User: The target is a PepSY domain-containing protein from an unclassified Sphingomonas.

Target sequence: MKTLALIATGLMIAPAPARADQPGQDWISIGQAERVLHREGYRLIEIEPEDDHWEGEATRHGRTWDFRMSPKTGRIIAMEPDTD

Starting antibody Fv, numbered sequentially along each chain: VH: DVQLQESGPSLVKPSQTLSLTCSVTGDSVTDDFWSWIRKFPGNRLEYMGYVDVDGDAYYNPSLKSRISITRDTSKNQYYLDLNSVTTEDTATYYCANFSGEYWGQGTLVTVSA VL: DIVLTQSPATLSVTPGNSVSLSCRASQSVNNLLHWYQQKSHESPRLLIKYASFRESGIPSRFRGRGRGTRFRLSINSVETEDFGMYFCQQTHGNNSTFGGGTKLEIK

In silico complex, binder last:
Amino acid sequence: MKTLALIATGLMIAPAPARADQPGQDWISIGQAERVLHREGYRLIEIEPEDDHWEGEATRHGRTWDFRMSPKTGRIIAMEPDTD
Amino acid sequence: DVQLQESGPSLVKPSQTLSLTCSVTGDSVTDDFWSWIRKFPGNRLEYMGYVDVDGDAYYNPSLKSRISITRDTSKNQYYLDLNSVTTEDTATYYCANFSGEYWGQGTLVTVSA
Amino acid sequence: DIVLTQSPATLSVTPGNSVSLSCRASQSVNNLLHWYQQKSHESPRLLIKYASFRESGIPSRFRGRGRGTRFRLSINSVETEDFGMYFCQQTHGNNSTFGGGTKLEIK
């Protein structure tokens, strides 16, 4: 079993195992979310819908980033280097 | 309303360079990642490579010595060059965005003496 | 390269029945596994992204599932327009790859 990478390791909260929550009907599509990331130069390597955001990992120039994205607008809420 | 259209020769002689153009409308070539894919006789698909928003290209290792993918942002086009072709490069060539949402119609290129 | 193995190579079905198509990856691709349909003389049509998310306009009878190395595409109550080739694609590795395809044909 692979748990989600502890993106917020500073919070010391163990995340529940990743489950495919369903995106809401008024969410942007996963393809639209991917295109938002591409426009900023990120290649998607993992994405999940969470209760109120898209969450995942992307790569750019050989470096991995953890992101969160607003579900209705596609605005990138957080983009942090993955320190794995 | 994004549309892609391949153009280029339908017949290329062995040892020559195959050069194809993809014209993009409805989006800017600088705003997405753009791919080339080919389909061989017998329905086998091969991913050839893509160019990212910075203009950096990434290639299938089996083609890396012969392939170039480039773009011209002023024309909103991107290109495939495949050097030193053989009859085994006969295929239908597609341009597509990386995510696979938009595809050109495909162009059959035959490599024959 | 990550090898995708699709099975069966050919699947014969009477319209109205349901089928399940398999795609197995040689190593984990997380959920970066996508399904396409291609009919004769057409370009590939994206059906499912990220293992389970249907693209806009794709009928609900198409459902995808899986994660890691094992993936399935289900078609409930196959219709005559569903016959054709089906391909899986992974985009997790540095080089994207396609499976060899499953031909869905009328029984």

Expert: All structures and outcomes discussed here are computed predictions, untested by experiment.

User: What happens with VH F33N and VH Y102Q?

Expert: This candidate is predicted to bind far worse than the starting design, which remains the reference. VH F33 originally rests against target H38, G41, Y42 and R43, while VH Y102 hydrogen-bonds to target R35. The mutant cannot be placed reliably, so its contacts are unknown. Losing the broad phenylalanine surface is a plausible cost, but the two mutations cannot be separated.

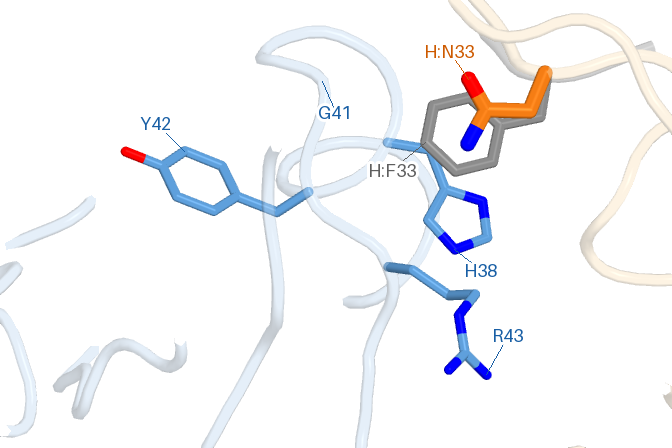
VH F33N is shown beside target H38, G41, Y42 and R43, with the old side chain gray, the new one orange and target residues blue. These views use one predicted model apiece and draw its polar contacts as dashes; the text goes by what most predictions agree on, which may be fewer bonds.

User: How about VH Y102H with VL N31V and VL L32Y?

Expert: Predicted affinity is much lower. VH H102 only grazes target R35, and VL V31, with no polar side chain, loses the hydrogen bond to the target I47 backbone. VL Y32 keeps the packing against target I45 and adds a bond to its backbone, but VL R67 loses its salt bridges to target E46 and E48. The polar losses may outweigh that gain.

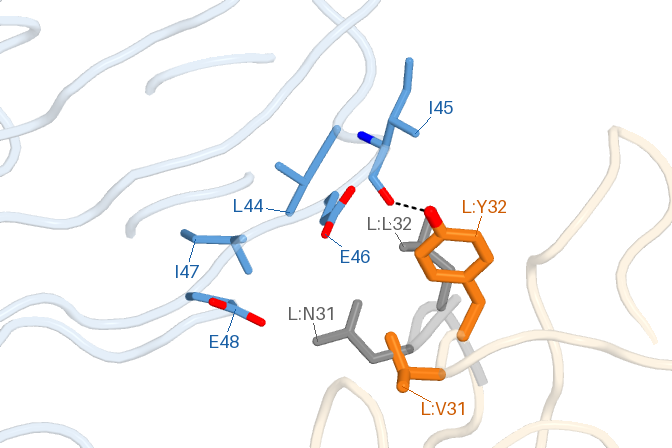
VL L32Y and N31V are shown along target residues L44 to E48.

User: What do VH D31Y, VH F33I and VL K49G do together?

Expert: They are expected to reduce affinity. VH Y31 lies against target R39 as the aspartate does, but VH I33 covers only target H38 and R43, giving up G41 and Y42. Glycine at VL 49 removes a salt bridge to target E34, which also loses its hydrogen bond from VH S99. A new salt bridge between VH D27 and target R39 apparently cannot compensate.

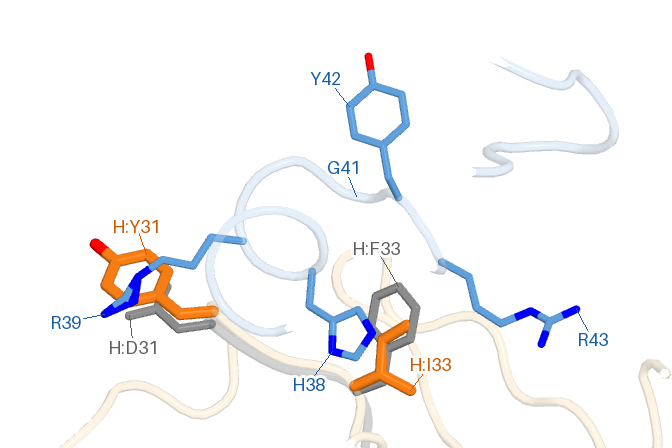
VH F33I and D31Y appear with target H38, R39, G41, Y42 and R43.

User: And VH F33H with VL N94L?

Expert: The pair is predicted to be strongly deleterious. VH H33 retains contact with target H38 and G41 and bonds to the Y42 backbone, but stops packing against Y42 and R43. The VH S99 bond to target E34 also disappears. VL 94 hardly reaches target R43 as either residue, which points tentatively to the smaller, more polar ring at VH 33.

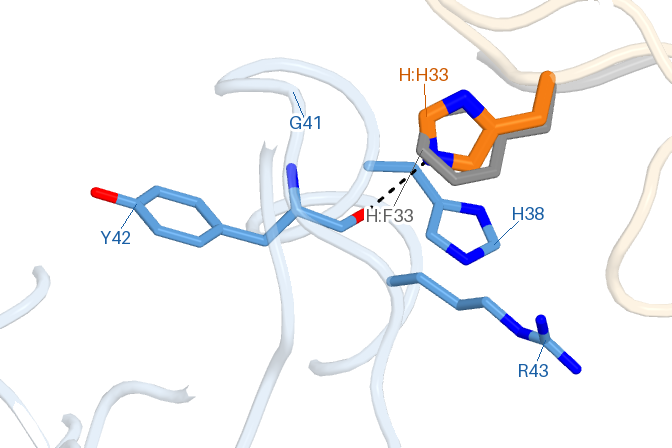
VH F33H is drawn with target H38, G41, Y42 and R43.

User: What if VL N31V is paired with VL Y50K?

Expert: The candidate is predicted to bind worse. VL Y50 spreads over target I30, E34, L44 and I47 and hydrogen-bonds to E34. Lysine forms a salt bridge with that glutamate but leaves target L44 and I47, suggesting that charge is a poor substitute for the ring. The VL 31 bond to the target I47 backbone goes too, as do the VL R67 salt bridges.

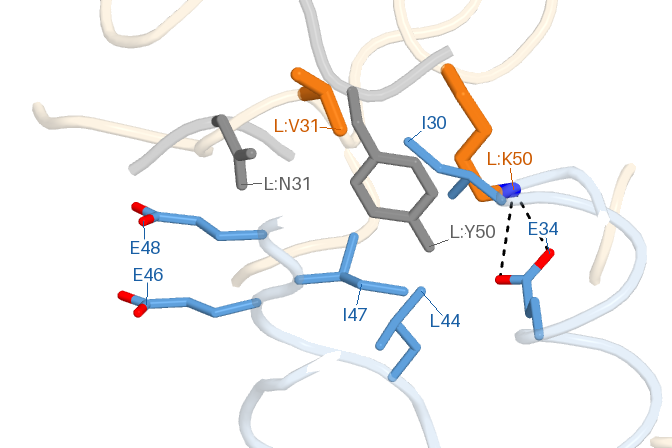
VL Y50K and N31V are shown near target I30, E34, L44 and I47.

User: How do VH F33Y, VH F98I and VL F53L fare?

Expert: Predicted affinity is lower. VH Y33 bonds to the target Y42 backbone, but its packing shrinks to target H38. VH I98 loses target R43, and VL L53 loses target P23. Elsewhere, new hydrogen bonds reach target R43 and Q22, while VH D54 lets go of target R60 and H61 and VH S99 loses its bond to target E34. Reduced aromatic coverage may contribute.

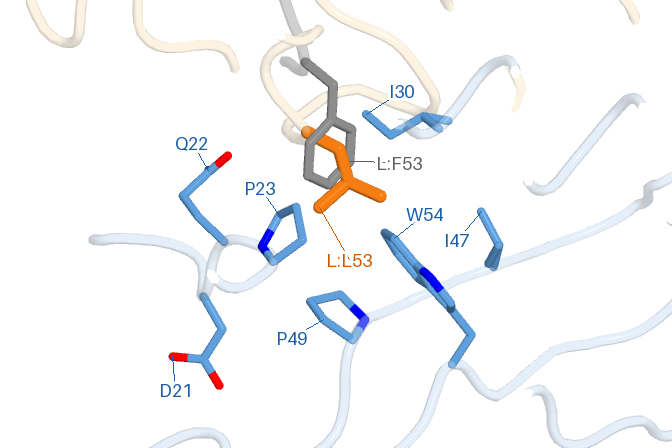
VL F53L appears among target residues including Q22, P23, I30 and P49.

User: What about VH V53L, D54T and E101D?

Expert: These are expected to reduce affinity sharply. In the reference, VH V53 skims the target, VH D54 pairs with target R60 and hydrogen-bonds to H61, and VH E101 pairs with target R35. Threonine removes a charge and aspartate shortens a side chain, but without a dependable model of the complex, neither is an established cause.

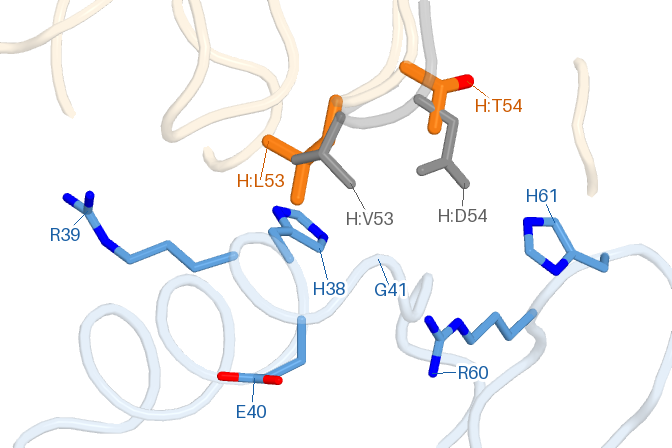
VH V53L and D54T are drawn with target H38 to G41, R60 and H61.

User: What does VL H92I do alone?

Expert: It is predicted to bind better, and this candidate becomes the reference. The histidine only brushes target R43 and I45, whereas VL I92 hydrogen-bonds to target R43 through its own backbone. An isoleucine side chain cannot make such a bond, so it may help by settling the CDR-L3 loop into a suitable position.

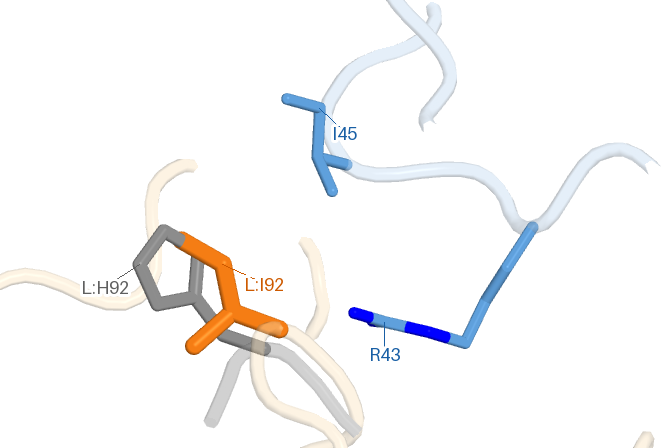
VL H92I is shown beside target R43 and I45.

User: What comes of adding VL G93T and VL N94D?

Expert: Predicted affinity is higher, so both mutations join VL H92I in the reference. Before the change, target R43 has hydrogen bonds with VL N94 and the VL G93 backbone. Afterwards VL T93 scarcely touches it, but VL D94 forms a salt bridge. Matching the arginine with a negative charge is the likely benefit, though neither mutation is tried alone.

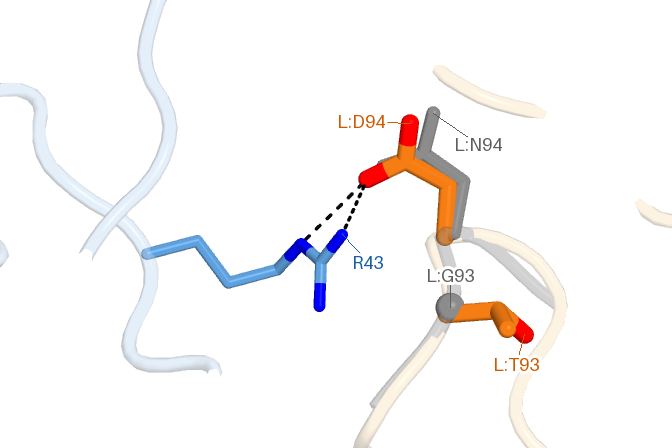
VL N94D and G93T appear next to target R43.

User: And VH D52Q and VH S99D with VL D94I?

Expert: This combination is predicted to bind far worse, and it yields no trustworthy bound structure. In the reference, VH D52 has no stable target contact and VH S99 hydrogen-bonds to target E34. Aspartate at VH 99 could repel that glutamate, and isoleucine at VL 94 cannot keep the salt bridge to target R43.

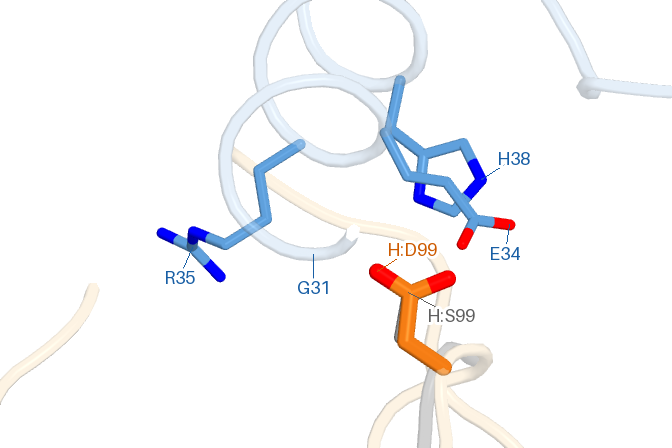
VH S99D is drawn with target G31, E34, R35 and H38.

User: How does VH D54E do alongside VL L32N and VL T91R?

Expert: The set is expected to enhance affinity, and all three mutations enter the reference. VH E54 preserves the links to target R60 and H61. VL N32 trades packing against target L44 and I45 for a bond to the I45 backbone, while VL N30 shifts from that backbone to target E46. VL R91 keeps its backbone bond to target R43 and takes over the salt bridge to target E34 from VL K49, which now leans on target I30. The rearranged polar network may fit better, but no single mutation can be credited.

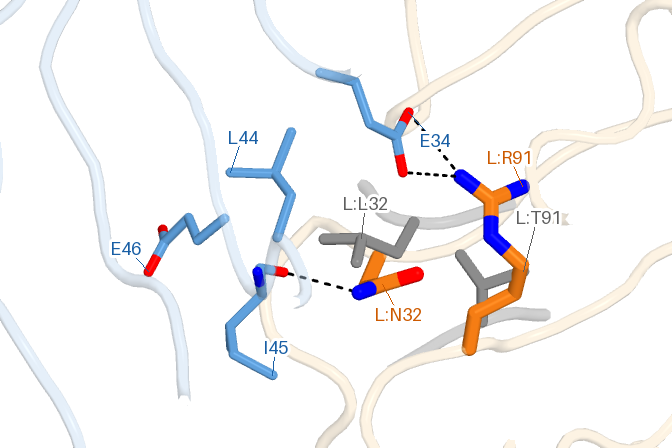
VL T91R and L32N are shown with target E34, L44, I45 and E46.

User: What about VH F33V, VH Y50I and VL F53M?

Expert: A large drop in affinity is predicted. The mutations remove the VH F33 ring from the target patch around H38 and the VL F53 ring from target P23, I30 and P49. VH Y50 has only marginal contact with target R43. Lost packing is a reasonable guess, but the mutant's placement is too uncertain to confirm it.

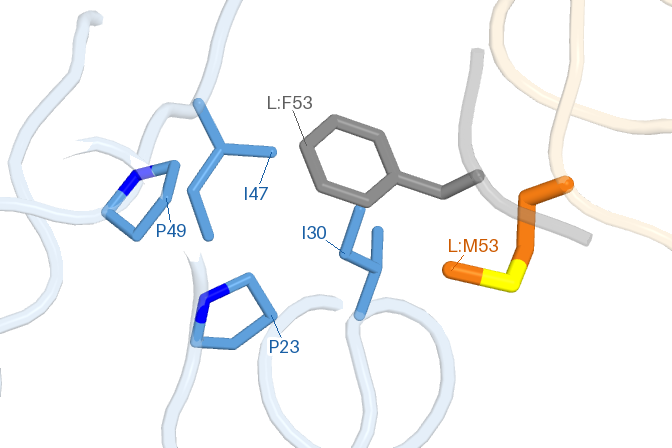
VL F53M appears with target P23, I30, I47 and P49.

User: What is the effect of VH D31N with VL N31S?

Expert: It is predicted to be roughly neutral, so the reference stays. VH 31 goes from glancing contact to packing against target R39. VL S31 loses the bond to the target I47 backbone, and VL R67 its salt bridge to target E48. Either these contacts are dispensable here or the changes offset each other.

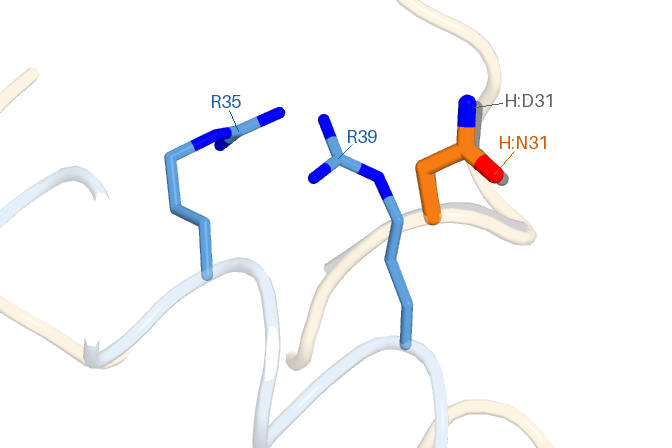
VH D31N is drawn beside target R35 and R39.

User: How about VL Y50R and VL T93K?

Expert: This candidate is predicted to bind much worse. VL R50 still lies against target I30 and L44, forms a salt bridge with E34 and bonds to the I45 backbone, but lacks the tyrosine's packing against E34 and I47. VL K93 gains a backbone bond to target R43. The contacts alone do not explain so large a decline, though losing the ring and crowding positive charge near VL R91 might.

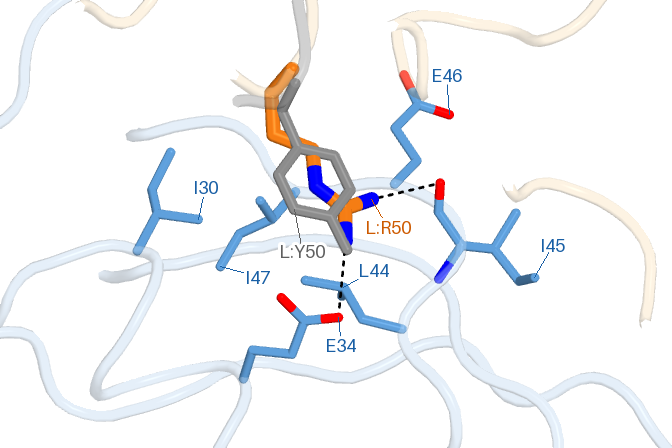
VL Y50R is shown with target I30, E34 and L44 to I47.

User: And Y50F in the VH chain?

Expert: Predicted affinity is essentially unchanged, and the mutation is not kept. Both rings make only faint contact with target R43, so the hydroxyl seems to matter little. VL T93 gains a backbone bond to that arginine without evident benefit.

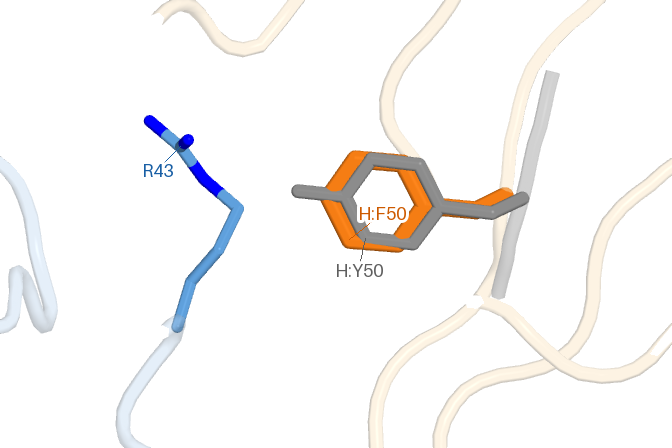
VH Y50F appears beside target R43.

User: What do VH D27S and VH E101Q do?

Expert: Together they are predicted to be deleterious. In the current reference, VH D27 supplies the salt bridge to target R35, while VH E101 merely grazes target G31. VH S27 has no lasting target contact, and VH Q101 hydrogen-bonds to target R35 instead. A neutral partner probably compensates poorly for the lost charge pair.

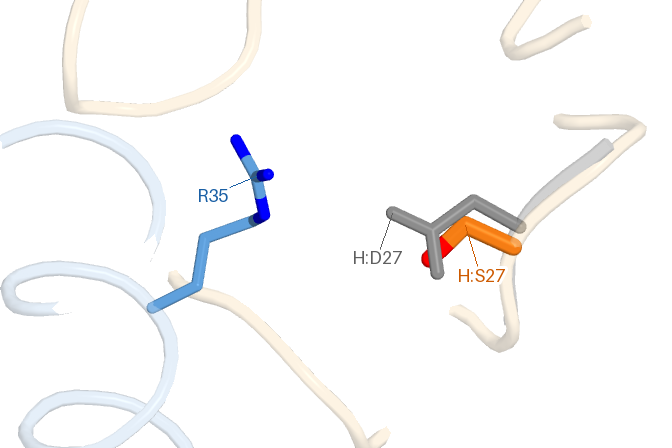
VH D27S is drawn with target R35.

User: Which design comes out best overall?

Expert: The one carrying VH D54E and VL L32N, T91R, H92I, G93T and N94D. It is predicted to bind far better than the start, with a confidently modelled interface.

Its sequence: VH: DVQLQESGPSLVKPSQTLSLTCSVTGDSVTDDFWSWIRKFPGNRLEYMGYVDVEGDAYYNPSLKSRISITRDTSKNQYYLDLNSVTTEDTATYYCANFSGEYWGQGTLVTVSA VL: DIVLTQSPATLSVTPGNSVSLSCRASQSVNNNLHWYQQKSHESPRLLIKYASFRESGIPSRFRGRGRGTRFRLSINSVETEDFGMYFCQQRITDNSTFGGGTKLEIK

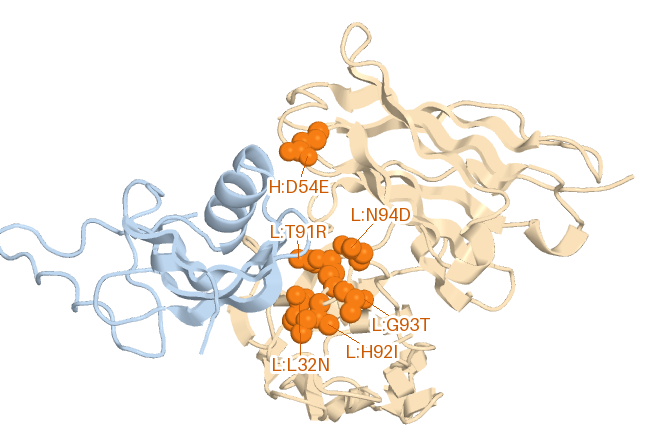
The whole final complex shows the target in pale blue and the binder in pale orange, with side chains that differ from the start as orange spheres.

User: What does this target want from a binder?

Expert: The predictions favor aromatic packing surrounded by complementary charges. VH F33 and F98 cover target H38 and R43, VL Y50 spans target I30, E34, L44 and I47, and VL F53 meets target P23, I30 and P49. Every candidate replacing one of these rings has lower predicted affinity, although each also carries other mutations.

Acidic side chains suit the target's arginines, with VH D27 and D32 facing R35, VH E54 facing R60 and VL D94 facing R43. Arginines suit its glutamates, with VL R91 at E34 and VL R67 at E46 and E48. Asparagines at VL 30 to 32 hydrogen-bond along the target strand from I45 to I47. Isoleucine at VL 92, whose backbone engages target R43, is the only change with a predicted benefit shown in isolation.

The predictions argue against shrinking the interface rings, swapping VL Y50 for a positive residue or removing the acids that face arginines. More tentatively, they disfavor an acid beside target E34. An added hydrogen bond or salt bridge is no guarantee of higher predicted affinity when existing contacts are given up for it.